# Fitting a helical minibinder to a DinB family protein

A protein surface that mixes greasy side chains, charges and exposed backbone poses a chemical problem: a binder must cover the nonpolar parts without leaving polar groups buried and unpaired. Here that surface belonged to a DinB family protein from unclassified candidate division Zixibacteria, and its partner was an 86-residue minibinder. All structures and outcomes were computed predictions of the interface, untested by experiment.

Target sequence: MNEKFLSPKQLFSYLEEIHKLNLAALELVPSDRLNYRPVKELYSLGDLFKHLYANQKFYITVAKLGKMNISDYKKFMAESPETKEDLRQYLLSTFSETKELFKDEKIFSKKISTIAGIRSVFHLFIGELEHQIHHLAQIYTYVRMLGIKPPDSGYFMGIESK

Starting binder: MSEEFFEFMAETLLKKIANFIREGIRNGRLDEESFELLMDELRQTYLGYFVMAKDEEFKERFRRQYEDLRRELREEFRRRERRRNS

Structure prediction before any mutation:
Amino acid sequence: MNEKFLSPKQLFSYLEEIHKLNLAALELVPSDRLNYRPVKELYSLGDLFKHLYANQKFYITVAKLGKMNISDYKKFMAESPETKEDLRQYLLSTFSETKELFKDEKIFSKKISTIAGIRSVFHLFIGELEHQIHHLAQIYTYVRMLGIKPPDSGYFMGIESK
Amino acid sequence: MSEEFFEFMAETLLKKIANFIREGIRNGRLDEESFELLMDELRQTYLGYFVMAKDEEFKERFRRQYEDLRRELREEFRRRERRRNS
């Protein structure tokens, strides 16, 4: 692995590509299959999409406030988009906020006191990217279990240094 | 995704979430509700990878890893809560 870190612009580019794949995957899922769970103890497919973007809302909020409040995490995780359209709008509006945040590149060097110690905003969003990659794989698996071919992710799944 | 990469990602994410919870307990920043919310995240991560894993040796190893982490974190939280309440 190249030890050089991504720039905020490169990081945004990866988050945007994943966002497009998430949206494409959501569109392929029939509305009445969003309550699908591979086993009863797992999130439903709809909850998985929501969980993923609630986590992103949390990190946006941390970046804007300059501090990490666990009550914000609880609030966002309790949100419950009810329909496929509500969920689509949840994904779209959350990513729009991320896009606006990334216009202010100076924010990414800011240090935040987190539950697990001091981290830069940039490090928090590296963690967000990692979380998105892991859950994209889960989303694709759910979609395959429904008998649906997931969106082509060849470019992203073959991540290259440029 | 190759099975080896899947297994690496599963173990890596589980350990990262567990470490986040562990540090939160040690810093005194988790109440019971927050602790249980994060433990549910750990469980969801475990189950999501476990039900999708193909290799039985990996599944058994991963199950033990999860159970050990769950036990450790619950014991550490209980110990921290006794100290806080005394």

Each mutant was made from the best design so far and compared with it. All replacements were in the binder.

## Around the target's His134 helix

The first mutant was p.Leu13Glu + p.Gln44Val. Leu13, in binder helix 1, had rested on target His134. Gln44, in helix 2, had lain against target Leu42 and Tyr43 and hydrogen-bonded to the backbone of target Glu41 and Tyr43. The mutant scored below the start and was dropped. It could not be placed reliably on the target, so a buried charge and lost backbone bonds were only possible explanations.

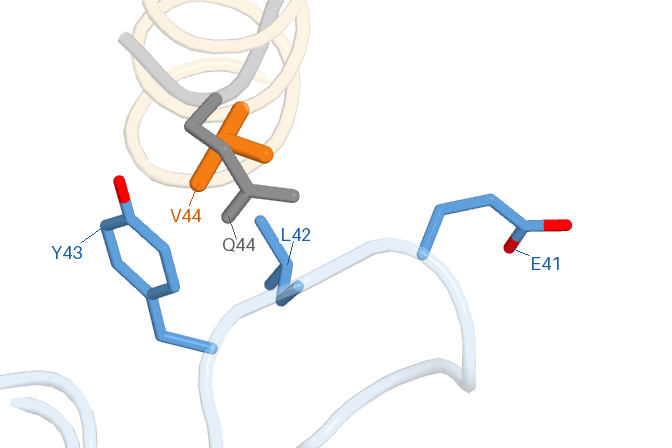
The p.Gln44Val site, with the old side chain in gray, the new one in orange, and target Glu41, Leu42 and Tyr43 in blue. Here and below, any dashes link polar atoms that lie close in one sampled model; the text follows the consensus of the predictions, so the two can differ.

In p.Leu13Tyr + p.Gly48Tyr + p.Met52Ala, the leucine had touched target His134, the glycine had grazed target Leu42 and Gln138, and the methionine had covered target Thr141 and Tyr142. The combination was predicted to be helpful and was carried forward. Tyr13 stayed on target His134, while Tyr48 met target Gln138 and Thr141, hydrogen-bonding to the latter. Ala52 made no lasting contact, so Tyr48 may have taken over part of the methionine's role.

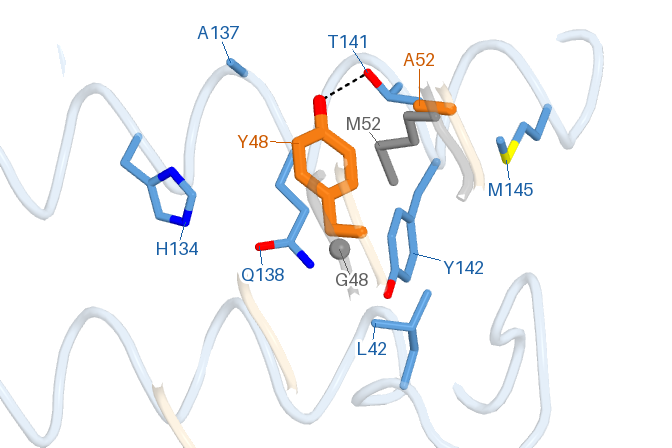
The p.Gly48Tyr + p.Met52Ala sites, with target Leu42, Gln138, Thr141 and Tyr142.

Next, p.Tyr13Glu + p.Tyr49Phe changed tyrosines that lay against target His134, with Tyr49 also hydrogen-bonded to it. This mutant was inferior by the score. No dependable model of the complex emerged, but removing either the ring at 13 or the hydroxyl at 49 could have spoiled the fit around the histidine.

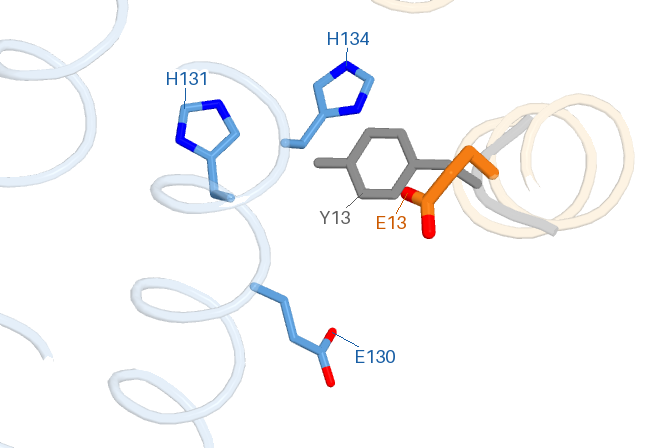
The p.Tyr13Glu site, with target Glu130, His131 and His134.

## The target's Ile115 loop and Lys74 helix

Before p.Gly24Ser + p.Ser34Asp, binder Gly24 had only brushed target Ile115, and Ser34 had sat against target Ile70. The mutant scored above the best design so far and succeeded it. Ser24 settled on target Ile115, Asp34 formed a salt bridge with target Lys74, and binder Asn27 gained a bond to the backbone of target Thr114. Closer loop packing and charge pairing plausibly outweighed losses elsewhere, including the bond from binder Glu41 to target His51.

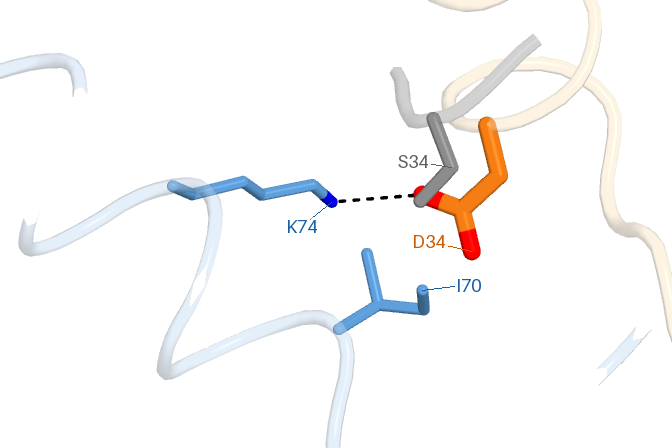
The p.Ser34Asp site, with target Ile70 and Lys74.

The mutant p.Leu30Val + p.Glu33Gln + p.Leu37Ala altered, respectively, a faint contact with target Ile115, a salt bridge to target Lys74 and packing against target Tyr73. It was predicted to be very harmful. Val30 and Ala37 had no steady partners on the target, and Gln33 offered the lysine only a hydrogen bond. Lost nonpolar coverage and weaker charge pairing could both have contributed.

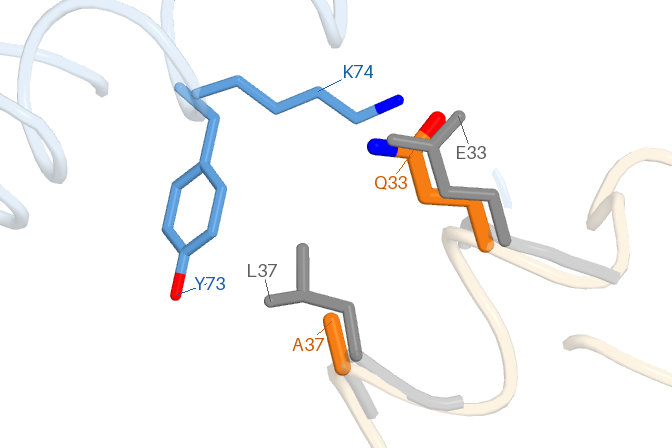
The p.Glu33Gln + p.Leu37Ala sites, with target Tyr73 and Lys74.

With p.Tyr13Leu + p.Ser24Gly + p.Tyr48Gly, three positions reverted to their starting residues. Tyr13 had touched target His134, Ser24 target Ile115, and Tyr48 target His134, Gln138 and Thr141. The result scored far below the best design so far. Leu13 still reached the histidine, but the glycines hardly met the target, and binder Asn27 lost its bond to target Thr114. With position 52 already shortened, removing Tyr48 probably left its patch bare.

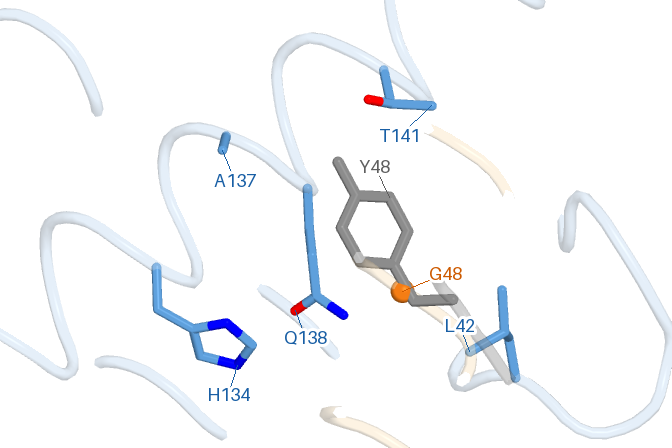
The p.Tyr48Gly site, with target Leu42, His134, Gln138 and Thr141.

In p.Phe20Trp + p.Asp34Ile, the phenylalanine had covered target Ile115 and Ala116, and the aspartate had paired with target Lys74. The pair was predicted to be harmful. Trp20 kept the same partners, while Ile34 lay against target Ile70 and Lys74 without a salt bridge. Nonpolar contact may have been a poor substitute for charge, or the larger ring may have fitted less well.

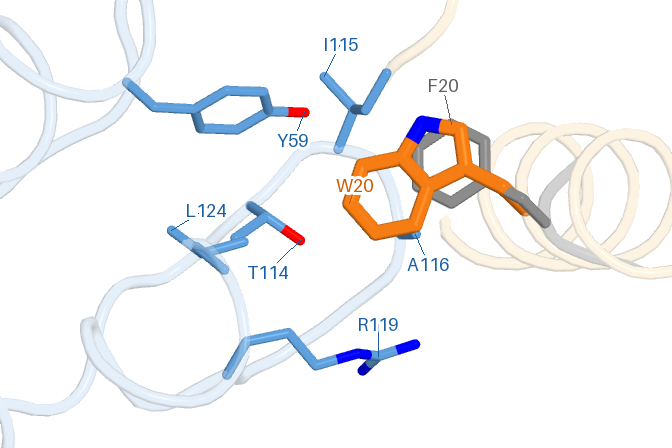
The p.Phe20Trp site, with target Thr114, Ile115, Ala116 and Arg119.

## The middle of binder helix 2

The mutant p.Leu38Val + p.Gln44Met replaced a leucine that skimmed target Ile115 and the glutamine bonded to the backbone of target Glu41 and Tyr43. It scored below the best design so far. Val38 remained peripheral, and Met44 preserved the packing on target Leu42 and Tyr43 but not the hydrogen bonds. That suggested the exposed backbone was better served by an amide.

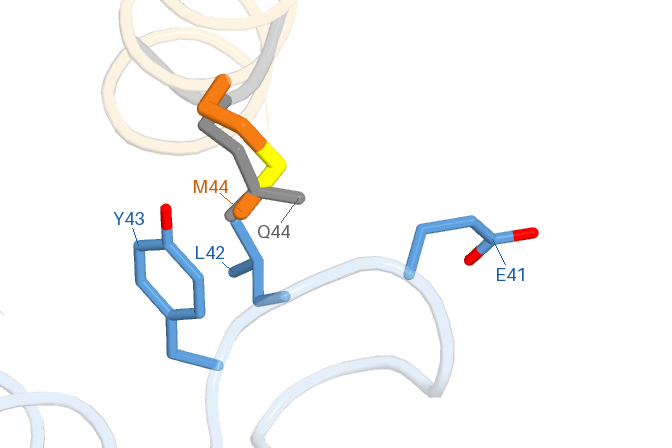
The p.Gln44Met site, with target Glu41, Leu42 and Tyr43.

Before p.Leu47Met + p.Tyr48Leu, Leu47 had spanned target Val39, Glu41 and Leu42, and Tyr48 had lain along target His134, Gln138 and Thr141. The mutant was far inferior by the score. Met47 lost target Val39. Leu48 touched target Leu42, Gln138 and Tyr142 but gave up the histidine contact and the bond to target Thr141. Hydrophobicity alone apparently did not satisfy this stretch.

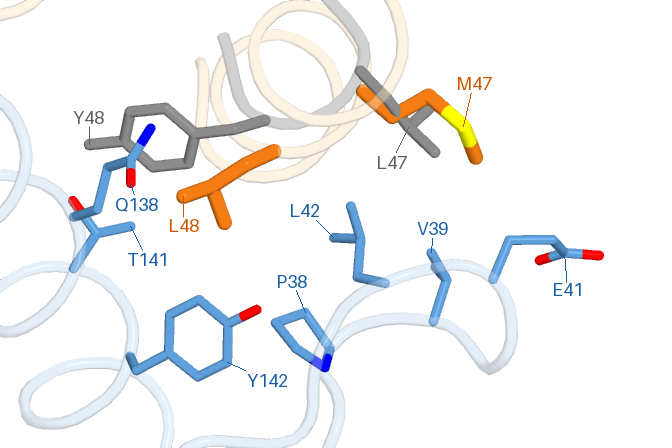
The p.Leu47Met + p.Tyr48Leu sites, with target Val39, Leu42, Gln138, Thr141 and Tyr142.

In p.Ser24Gln + p.Glu41Gln, the serine had nestled against target Ile115, and binder Glu41 had hydrogen-bonded to target Tyr43 and Tyr73. These replacements were predicted to be very harmful. The binder's placement became uncertain, leaving no new contacts to interpret. Crowding at 24 and loss of a charged acceptor at 41 were both plausible causes.

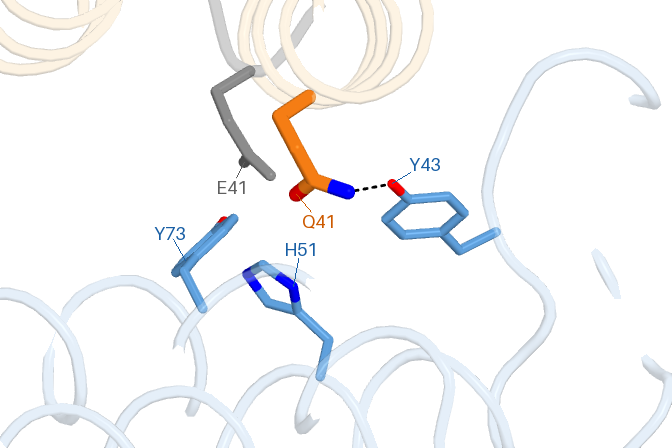
The binder's p.Glu41Gln site, with target Tyr43, His51 and Tyr73.

Then p.Thr45Val + p.Glu81Leu changed a threonine that scarcely reached target His134 and a helix 3 glutamate with no regular target partner. Superior by the score, this became the best design so far. Val45 packed against the histidine, and binder Tyr13 gained contact with target Glu130. Since Leu81 stayed off the target, exchanging a hydroxyl for a methyl at 45 seemed the likelier cause, though it was not tested alone.

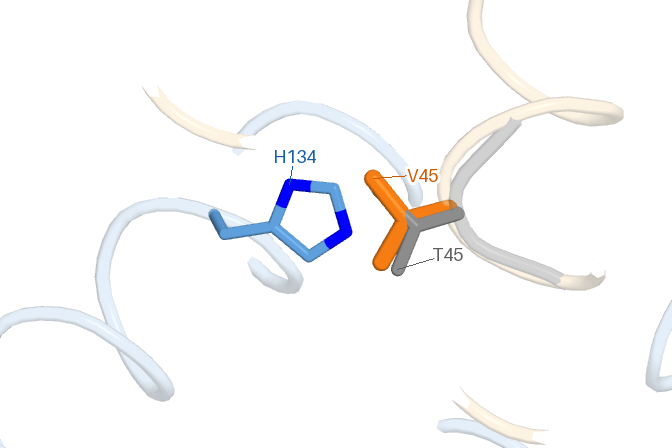
The p.Thr45Val site, with target His134.

## The rim and central polar contacts

Neither residue replaced in p.Met9Arg + p.Asp40Gly had touched the target consistently. The mutant scored above the best design so far and was kept. Arg9 and Gly40 also lacked steady contacts, although binder Arg43 now leaned on target Glu41. The contacts did not clearly explain the gain.

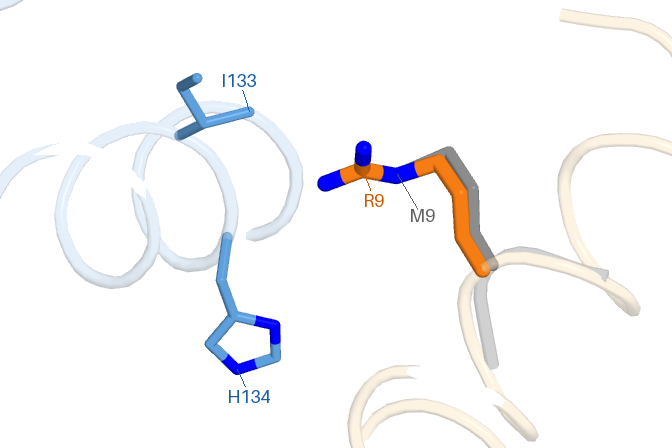
The p.Met9Arg site, with target Ile133 and His134.

In p.Glu11Arg + p.Arg29Ala, Glu11 had no lasting target partner, while Arg29, in a binder loop, had hydrogen-bonded to target Ser113. The pair was predicted to be harmless but brought no gain and was not kept. Neither new residue engaged the target, suggesting that the serine bond was dispensable.

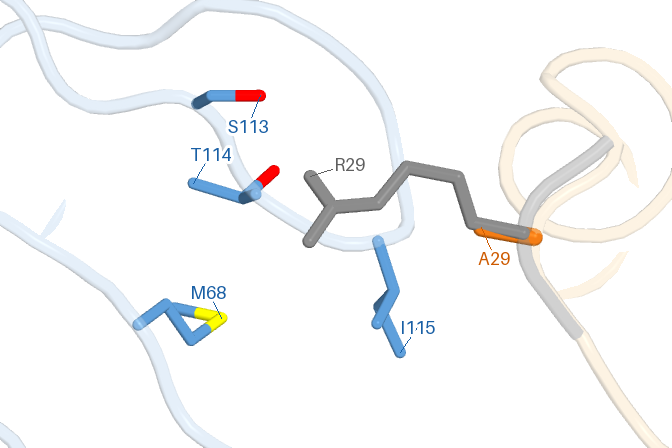
The p.Arg29Ala site, with target Ser113, Thr114 and Ile115.

The mutant p.Tyr13Leu + p.Gln44Asn removed a ring from target His134 and shortened the side chain bonded to the backbone of target Glu41 and Tyr43. It scored far below the best design so far and gave no trustworthy arrangement of the complex. Asparagine may have been too short to reach that backbone, but the loss of Tyr13 could also have mattered.

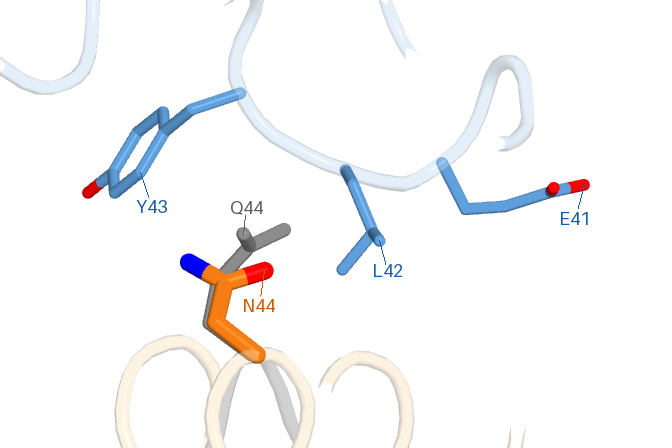
The p.Gln44Asn site, with target Glu41, Leu42 and Tyr43.

With p.Arg29Ala + p.Arg80Val, the arginine bonded to target Ser113 was replaced alongside a helix 3 arginine that had no steady target contact. The mutant scored about level with the best design so far, which stood. Neither new side chain held the target, and binder Leu47 slipped off target Val39. Again the serine bond seemed to add little.

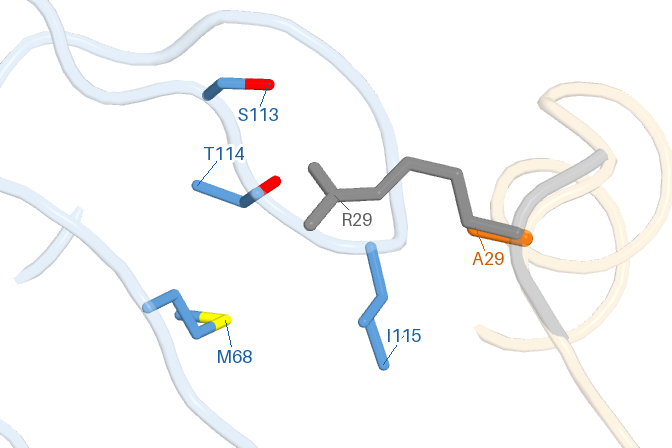
The p.Arg29Ala site, with target Met68, Ser113, Thr114 and Ile115.

Before p.Glu41Tyr + p.Val45Gln, binder Glu41 had bonded to target Tyr43, and Val45 had rested on target His134. The mutant was far inferior by the score. Tyr41 reached target His51 and bonded to target His135, and Gln45 bonded to target Gln138. However, binder Tyr48 left target His134, and binder Arg43 and Leu47 lost loop contacts. The larger side chains probably made their new bonds at the expense of neighboring packing.

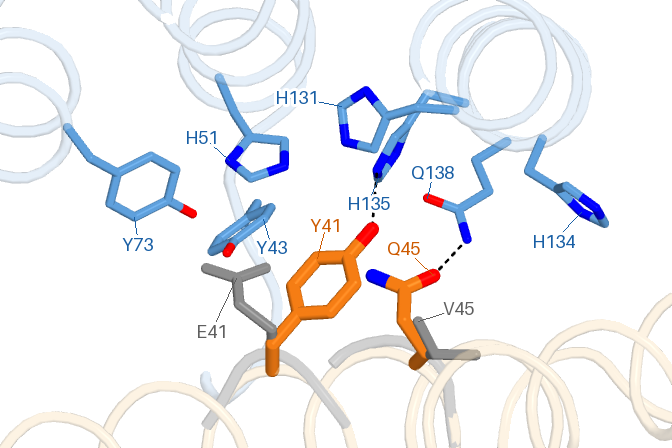
The p.Glu41Tyr + p.Val45Gln sites, with target Tyr43, His51, His134, His135 and Gln138.

In p.Glu33Asp + p.Arg79Glu, Glu33 had formed a salt bridge with target Lys74, while Arg79 had no persistent target contact. The replacements were predicted to be harmless, with no real gain, and were not adopted. Neither new residue kept a hold on the target. Binder Asp34 may have been partner enough for the lysine.

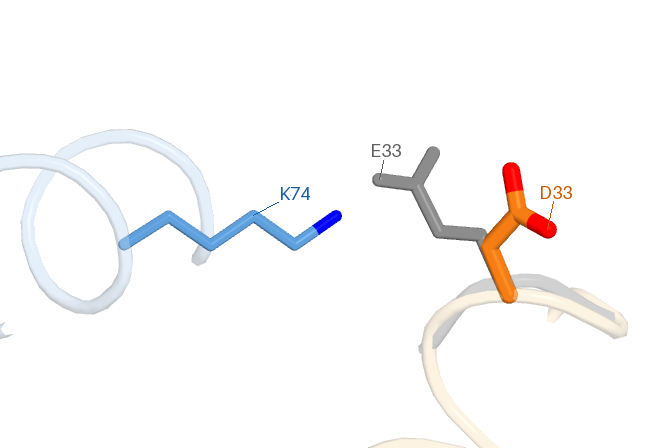
The p.Glu33Asp site, with target Lys74.

## The whole interface

The overall best design carried p.Met9Arg + p.Leu13Tyr + p.Gly24Ser + p.Ser34Asp + p.Asp40Gly + p.Thr45Val + p.Gly48Tyr + p.Met52Ala + p.Glu81Leu. It scored far above the start, and its interface was predicted with confidence.

Final binder: MSEEFFEFRAETYLKKIANFIRESIRNGRLDEEDFELLMGELRQVYLYYFVAAKDEEFKERFRRQYEDLRRELREEFRRRLRRRNS

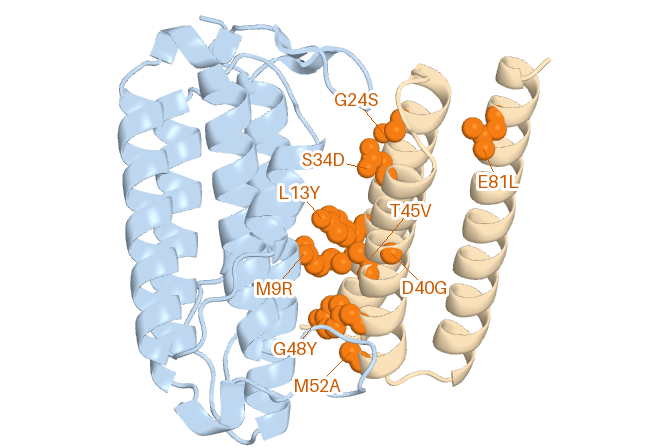
The final complex, with the target in pale blue, the binder in pale orange and side chains that differ from the start as orange spheres.

Because replacements always came in groups, the preferences at individual positions remained inferences. Around target His134, the predictions favored binder tyrosines at 13, 48 and 49 and a compact, nonpolar valine at 45, with Tyr48 also bonding to target Thr141. Along the target loop from Val39 to Tyr43, they favored leucine at binder position 47, glutamate at 41, and glutamine at 44 to reach the backbone.

Near target Ile115, the favored binder residues were phenylalanine at 20 and a small serine at 24, with Asn27 bonding to the loop backbone. Target Tyr73 and Lys74 were best matched by leucine at binder position 37 and aspartate at 34. Binder Arg29, the length of the acid at 33, and positions 11, 79 and 80 appeared to matter little.

The predictions argued against glutamate at 13, shrinking 37 or 48, adding bulk at 20, 24 or 45, removing the charge at 34 or 41, and shortening Gln44 or making it nonpolar.